A leucine at the end of a helix is the landmark of this site on the response regulatory domain of Rhizobium meliloti DctD, the C4-dicarboxylate transport transcriptional regulatory protein. The starting antibody Fv meets it with both chains and forms a salt bridge with a nearby lysine. All structures and outcomes here are computed predictions, with no binding measurements behind them.

Target sequence: SVFLIDDDRDLRKAMQQTLELAGFTVSSFASATEALAGLSADFAGIVISDIRMPGMDGLALFRKILALDPDLPMILVTGHGDIPMAVQAIQDGAYDFIAKPFAADRLVQSARRAE

Starting Fv: VH: EVQLVESGGGLVQPGGSLRLSCAASGFTFSSYAMNWVRQAPGKGLEWVGEIYSGGPSSTTHYAESVKGRFTISRDDSKNSLYLQMNSLKTEDTAVYYCARLDYYRRRDKSEIDYENPWGQGTTVTVSS VL: DIVMTQTPLSLSVTPGQPASISCKSSQSLVSSRVYKFLNWVLQKPGQSPQRLIYEVSKRDSGVPDRFSGSGSGTDFTLKISRVEAEDVGVYYCMQFLGFITFGQGTKLEIK

Computed backbone of the complex, before any changes:
Amino acid sequence: SVFLIDDDRDLRKAMQQTLELAGFTVSSFASATEALAGLSADFAGIVISDIRMPGMDGLALFRKILALDPDLPMILVTGHGDIPMAVQAIQDGAYDFIAKPFAADRLVQSARRAE
Amino acid sequence: EVQLVESGGGLVQPGGSLRLSCAASGFTFSSYAMNWVRQAPGKGLEWVGEIYSGGPSSTTHYAESVKGRFTISRDDSKNSLYLQMNSLKTEDTAVYYCARLDYYRRRDKSEIDYENPWGQGTTVTVSS
Amino acid sequence: DIVMTQTPLSLSVTPGQPASISCKSSQSLVSSRVYKFLNWVLQKPGQSPQRLIYEVSKRDSGVPDRFSGSGSGTDFTLKISRVEAEDVGVYYCMQFLGFITFGQGTKLEIK
Repeated sequence: SVFLIDDDRDLRKAMQQTLELAGFTVSSFASATEALAGLSADFAGIVISDIRMPGMDGLALFRKILALDPDLPMILVTGHGDIPMAVQAIQDGAYDFIAKPFAADRLVQSARRAE
Repeated sequence: EVQLVESGGGLVQPGGSLRLSCAASGFTFSSYAMNWVRQAPGKGLEWVGEIYSGGPSSTTHYAESVKGRFTISRDDSKNSLYLQMNSLKTEDTAVYYCARLDYYRRRDKSEIDYENPWGQGTTVTVSS
Repeated sequence: DIVMTQTPLSLSVTPGQPASISCKSSQSLVSSRVYKFLNWVLQKPGQSPQRLIYEVSKRDSGVPDRFSGSGSGTDFTLKISRVEAEDVGVYYCMQFLGFITFGQGTKLEIK
């Protein structure tokens, strides 16, 4: 299963539909704190989050998840200006990053490998 | 024995700068995120900011009231946490504490470290 | 930011009587049976803050069993069944789901 976080409603819906068509069970959230509030200790899926979001951004979310469950794979969705930050997150234990714009199969391939 | 000891407080004029230090001992400092919390005279606790562990020392977050003026850094080789305060205002007058405020689950899920140590605090007074 | 609202802000209690402090958050702080993002912190006169209760209801080492925490979602309560003189200080609820925020504090005094 997948926790999907993006404050952009249209992109969040498109990503959710893409992942569901590929066979994933998706829970989607508009904010990092909503996703964290929905996270259970026995969640065995993956987390996919946009980096730039109001309030707690995707990097802050990554650091919180790393502290709570370091085995939980995290994939960051990043704009071009965020690539250095995404590279840093990979060095610190994030599973992957995906630069916008991206093809649907790139998202699906990363999620399948993280499974 | 886990200890956090702040230092570097003092009297400074508005617009001035001051650097606070926090010396840590009794735990693997490099494994933990660290926080600064302040308390203005007669007031409650206010989170100032954090610096994460396990990655580059530059990964930080700040309360809006201090963003752009304060910088948190750490030196893991010296078990030390720092707060650089610039463009100080009278409302920055407070006792400043360093603290560990989150808890951590290990990758093997064998334990969660629940300990939240606080330092004794160091006083910053911003006055003309 | 997640706003934490404590009531009352001041409490004067006869020794041996109960006390109750309420804390409300602007967002839910309990995500599961395990992840509970609400702690209680006590600052005794002249001392640094120290954690009293973690994960809503779990007492730190050395905390007497007359202290109990409860709550879920956005509503949390700290109770002291029989207040003693050593319990004086300021009690704060604290959340760490988002960036850390504290309630305003509740000053407990002996009457």

Numbering runs sequentially along each chain. Each step is compared with the working design, meaning the best so far, and only improvements carry forward.

Step 1 is light-chain Val34Gly in CDR-L1, where the valine rests against target Ala41. Predicted affinity is far lower than that of the start. No reliable pose emerges, so contacts cannot explain the loss.

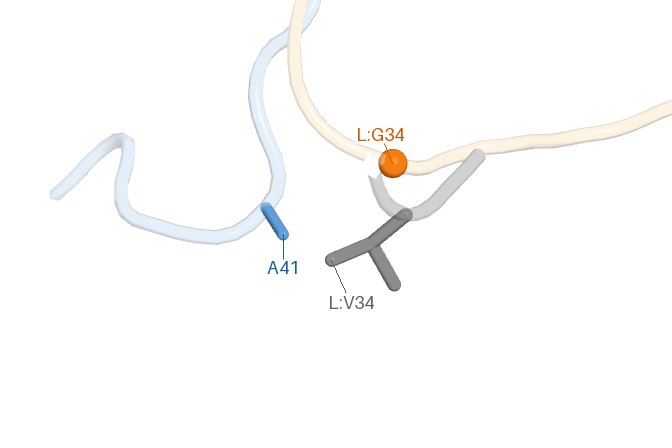
Light-chain Val34Gly beside target Ala41, with the old side chain gray, the new orange and the target blue. The close-ups each come from a single predicted structure, whose polar contacts are dashed; some don't hold up in repeat predictions, and the text doesn't count them.

Step 2 pairs heavy-chain Tyr52Phe with light-chain Tyr35Leu. Tyr52, in CDR-H2, leans on target Arg63; Tyr35 covers target Leu39, Ser40, Ala41 and Leu68 and hydrogen-bonds to the Leu68 backbone. The variant is predicted to associate less readily, and its pose is uncertain. Losing Tyr35's broad contact may matter, but neither change is isolated here.

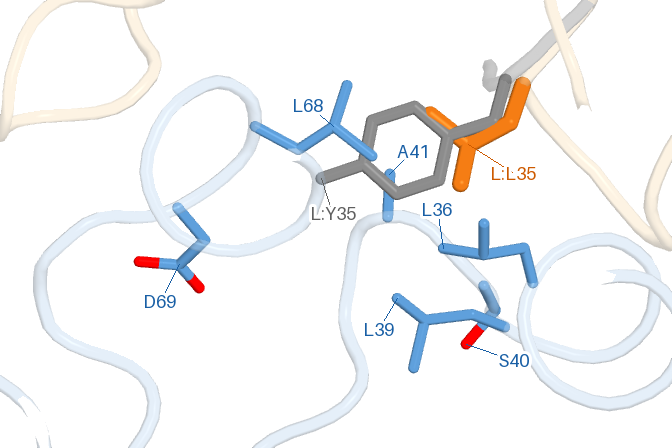
Light-chain Tyr35Leu among target Leu39, Ser40, Ala41 and Leu68.

Step 3 is light-chain Arg33Lys/Phe37Trp. Arg33 has no stable partner, while Phe37 sits against target Leu68. Predicted binding improves, and both changes enter the working design. Lys33 likewise finds no lasting contact, and Trp37 stays on Leu68, where its larger ring plausibly covers more hydrophobic surface.

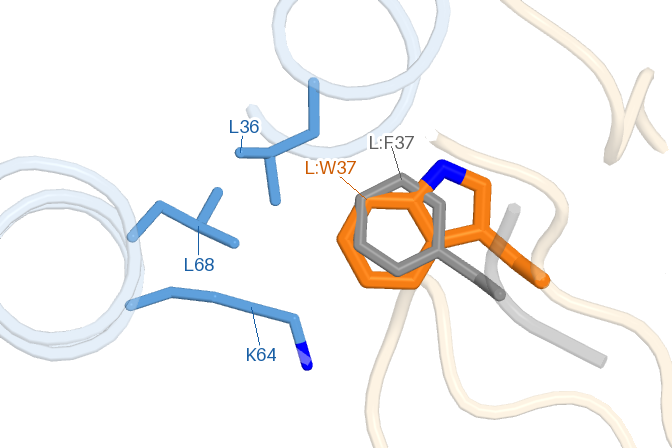
Light-chain Phe37Trp with target Leu36, Lys64 and Leu68.

Step 4 applies light-chain Val34Gly to this background, removing the side chain that meets target Ala41. It produces a predicted gain in binding and is kept. Gly34 only brushes target residues 39 to 41, but light-chain Lys33 gains a backbone-to-backbone hydrogen bond with Ala41. Given step 1, glycine's flexibility seems to pay only with Lys33, Trp37 or both present.

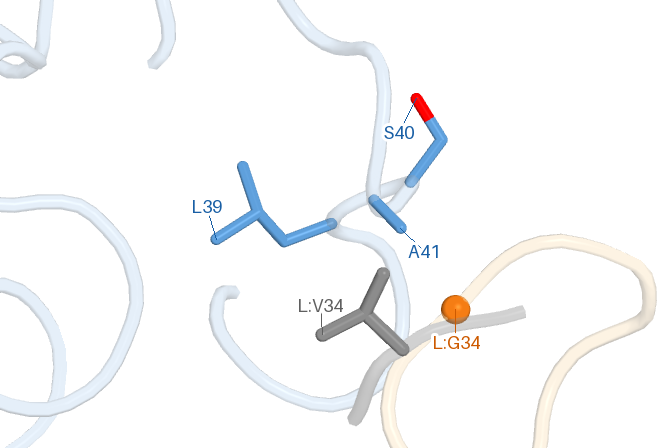
Light-chain Val34Gly near target Leu39, Ser40 and Ala41, with the old binder overlaid on the new pose.

Step 5, light-chain Lys33Arg/Gly34Ala, alters the residue making that backbone bond and its lightly touching neighbor. Computed binding is about flat, so neither change is kept. Arg33 trades the bond for a salt bridge with target Asp42, and Ala34 grazes target Ala37, Leu39 and Ser40. Heavy-chain contacts also appear, so gains and losses may cancel.

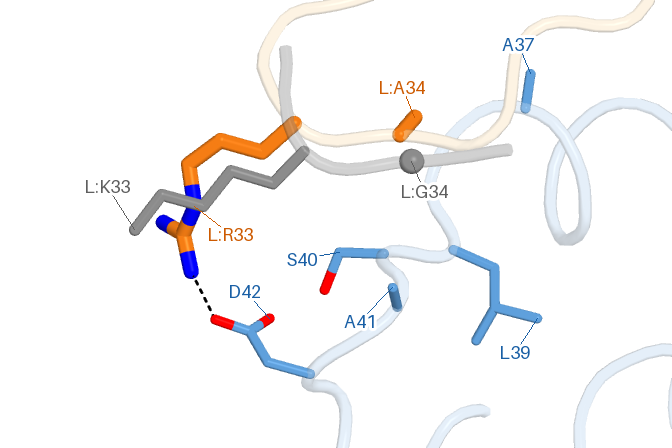
Light-chain Lys33Arg/Gly34Ala with target Ala37 and Leu39 through Asp42.

Step 6 is heavy-chain Tyr52Met, replacing the ring against target Arg63. The Fv is expected to bind much as before, and tyrosine stays. Methionine also lies against Arg63, suggesting that this contact does not require an aromatic ring.

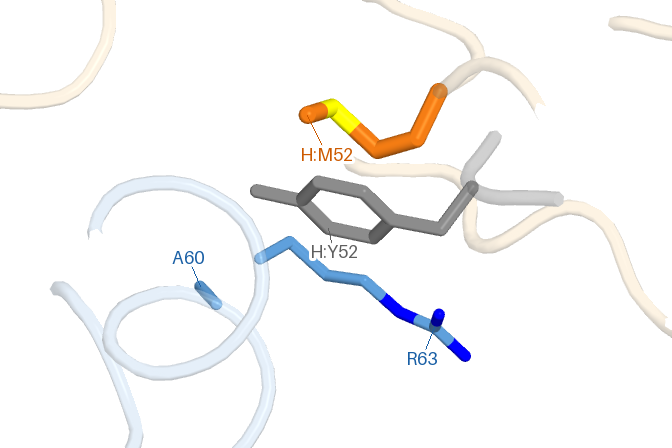
Heavy-chain Tyr52Met beside target Ala60 and Arg63.

Step 7 is heavy-chain Ser53Asp, at a serine that scarcely reaches target Arg63. Predicted affinity is higher, and Asp53 joins the working design. Its contact remains marginal and does not explain the gain, although longer-range attraction between carboxylate and arginine could.

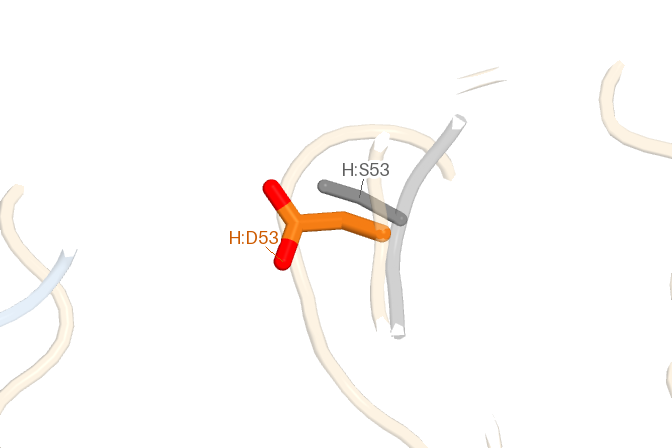
Heavy-chain Ser53Asp, with the old binder overlaid on the new pose.

Step 8 is heavy-chain Tyr52Met/Lys109Pro. Tyr52 contacts target Arg63, whereas Lys109, in CDR-H3, currently has no consistent partner. The variant is predicted to associate far less readily, with no dependable pose. Since methionine was tolerated earlier, proline's backbone restriction is the likelier cause, though Met52 was never tested alone beside Asp53.

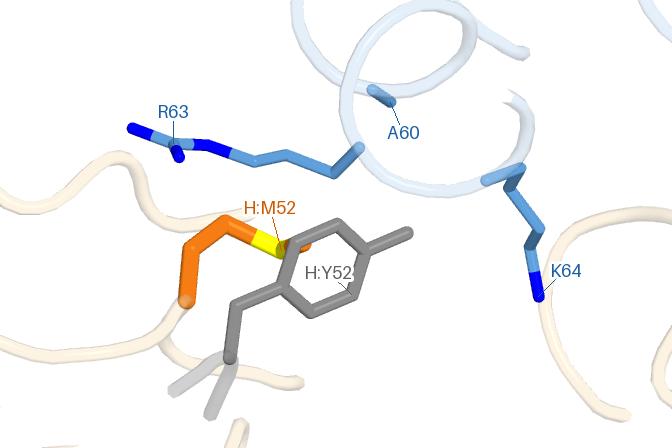
Heavy-chain Tyr52Met with target Ala60, Arg63 and Lys64.

Step 9 tests light-chain Tyr35Leu alone, where the tyrosine now spans target Ala41 and Leu68. Modelled binding deteriorates. Leucine retains only Leu68, and the light-chain hydrogen bonds from Lys33 to target Ala41 and from Gln27 to the target Thr33 backbone disappear. The longer ring probably helps seat CDR-L1, and new heavy-chain contacts do not compensate.

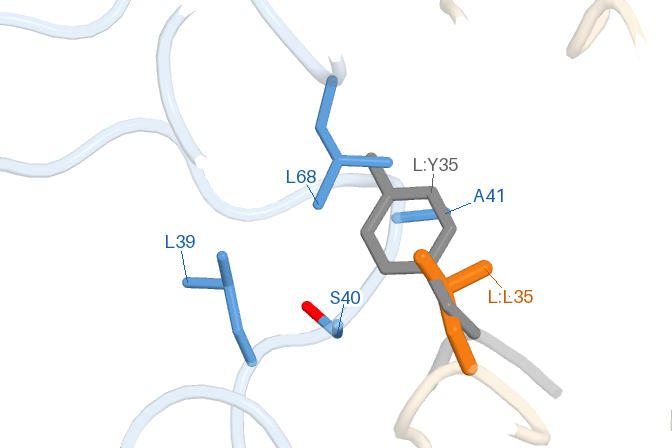
Light-chain Tyr35Leu facing target Leu39, Ser40, Ala41 and Leu68.

Step 10 is heavy-chain Arg105Trp, at a CDR-H3 residue just skimming target Ala67. It produces a large predicted loss in binding. Tryptophan only grazes Ala67 and Leu68, while heavy-chain Asp102 loses its salt bridge to target Lys64, which meets heavy-chain Tyr103 instead. CDR-L1 loses hydrogen bonds too, suggesting that the bulky ring unsettles the wider interface.

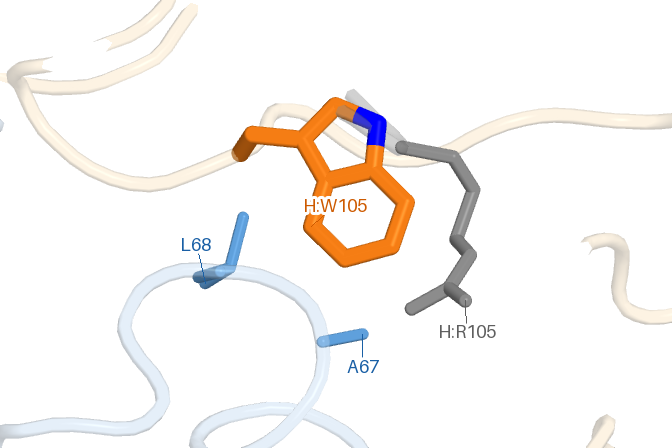
Heavy-chain Arg105Trp near target Ala67 and Leu68, with the old binder overlaid on the new pose.

Step 11 combines heavy-chain Lys109Tyr with light-chain Phe99Pro. The lysine has no regular contact, and Phe99, in CDR-L3, lies on target Gly55 and Met56. Predicted binding is sharply down. The Fv docks differently, with Tyr109 hydrogen-bonding to target Asp71 and Pro99 making no sustained contact. Lost aromatic packing is a plausible cause, but the two effects cannot be separated.

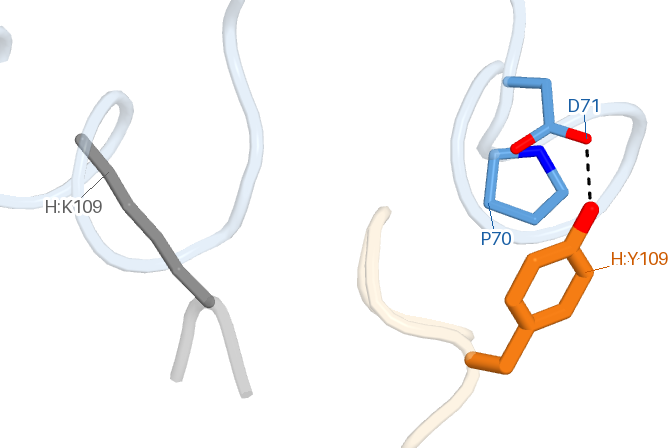
Heavy-chain Lys109Tyr near target Pro70 and Asp71, with the old binder overlaid on the new pose.

Step 12 combines heavy-chain Tyr52Trp, at the contact with target Arg63, and light-chain Gly98Tyr, where glycine lightly touches target Thr33, Met56 and Lys64. The Fv is expected to bind far more loosely. No trustworthy pose results, so crowding by either larger ring is only a guess.

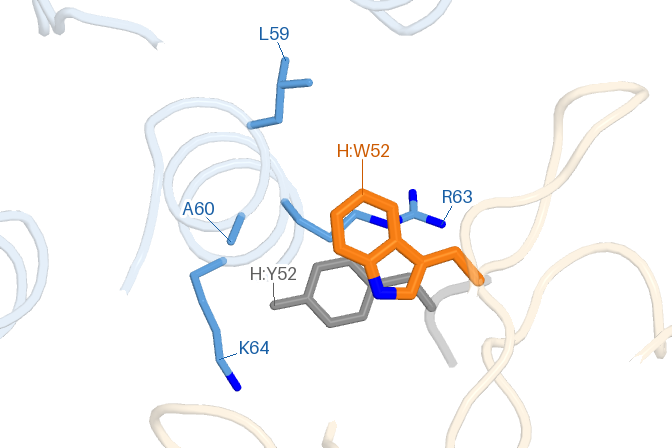
Heavy-chain Tyr52Trp among target Leu59, Ala60, Arg63 and Lys64.

Step 13 is light-chain Trp37Phe, restoring the smaller ring against target Leu68. Predicted affinity is lower. Phenylalanine still reaches Leu68, but light-chain Gln27 and Lys33 lose their bonds to the target backbone. This isolates a benefit of tryptophan, which may position the loop as well as cover the leucine.

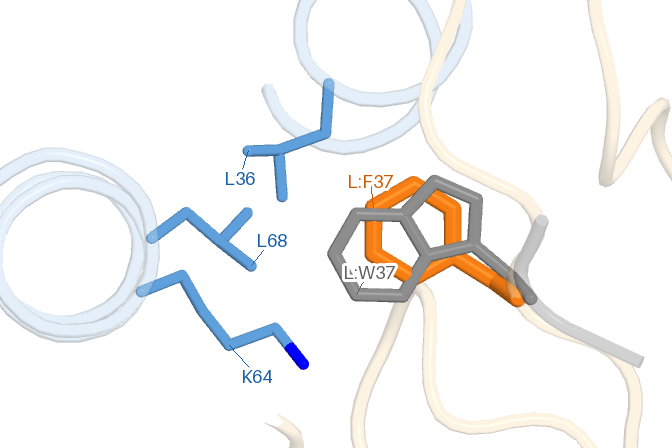
Light-chain Trp37Phe with target Leu36, Lys64 and Leu68.

Step 14 is light-chain Ser28Ile, at a serine in glancing contact with target Ala37. The variant is predicted to associate less readily. Isoleucine adds no real packing there. Heavy-chain Asp53 gains a salt bridge to target Arg63, but heavy-chain Tyr52 and His61 lose their contacts with Arg63 and Ala60, hinting that the Fv shifts.

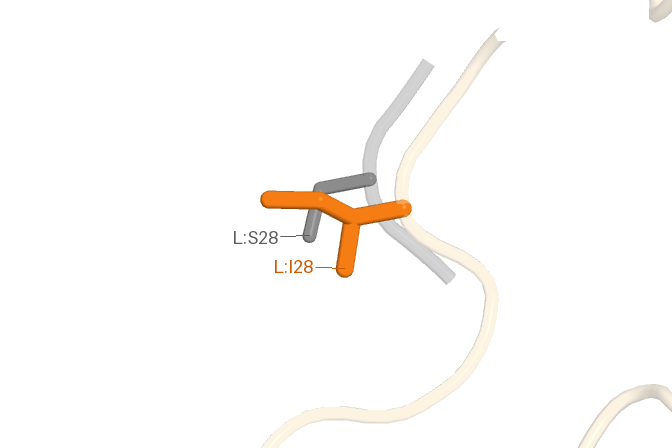
Close-up of light-chain Ser28Ile.

The best design overall is the one from step 7, carrying light-chain Arg33Lys/Val34Gly/Phe37Trp and heavy-chain Ser53Asp. It is predicted to bind far better than the start, with a confidently modelled interface.

Final Fv: VH: EVQLVESGGGLVQPGGSLRLSCAASGFTFSSYAMNWVRQAPGKGLEWVGEIYDGGPSSTTHYAESVKGRFTISRDDSKNSLYLQMNSLKTEDTAVYYCARLDYYRRRDKSEIDYENPWGQGTTVTVSS VL: DIVMTQTPLSLSVTPGQPASISCKSSQSLVSSKGYKWLNWVLQKPGQSPQRLIYEVSKRDSGVPDRFSGSGSGTDFTLKISRVEAEDVGVYYCMQFLGFITFGQGTKLEIK

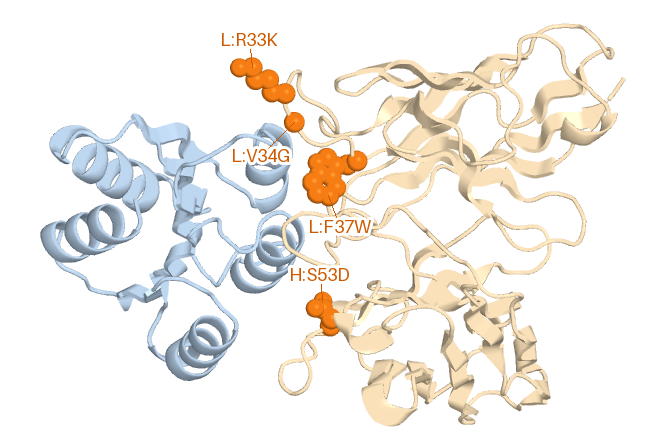
The final complex, with the target pale blue, the binder pale orange and side chains differing from the start as orange spheres.

Against this target, the predictions favor large aromatics around Leu68, specifically light-chain Tyr35 and Trp37. With Trp37 and Lys33 in place, they favor glycine at light-chain 34, where the loop then bonds to the backbone of target Ala41. Near target Arg63, they prefer aspartate to serine at heavy-chain 53 and, at least with Ser53, accept tyrosine or methionine at 52.

The favored model also keeps heavy-chain Asp102 paired with target Lys64, light-chain Gln27 bonded to target Thr33, and hydrophobic light-chain Leu97 and Phe99 on the target's Thr33/Leu36/Ala37 and Gly55/Met56 patches. The predictions disfavor isoleucine at light-chain 28 and tryptophan at heavy-chain 105, so a faint contact need not mean room for a hydrophobic group. Prolines in the CDR3 loops, and added bulk at heavy-chain 52 and light-chain 98, also look unfavorable, though that evidence comes only from paired changes.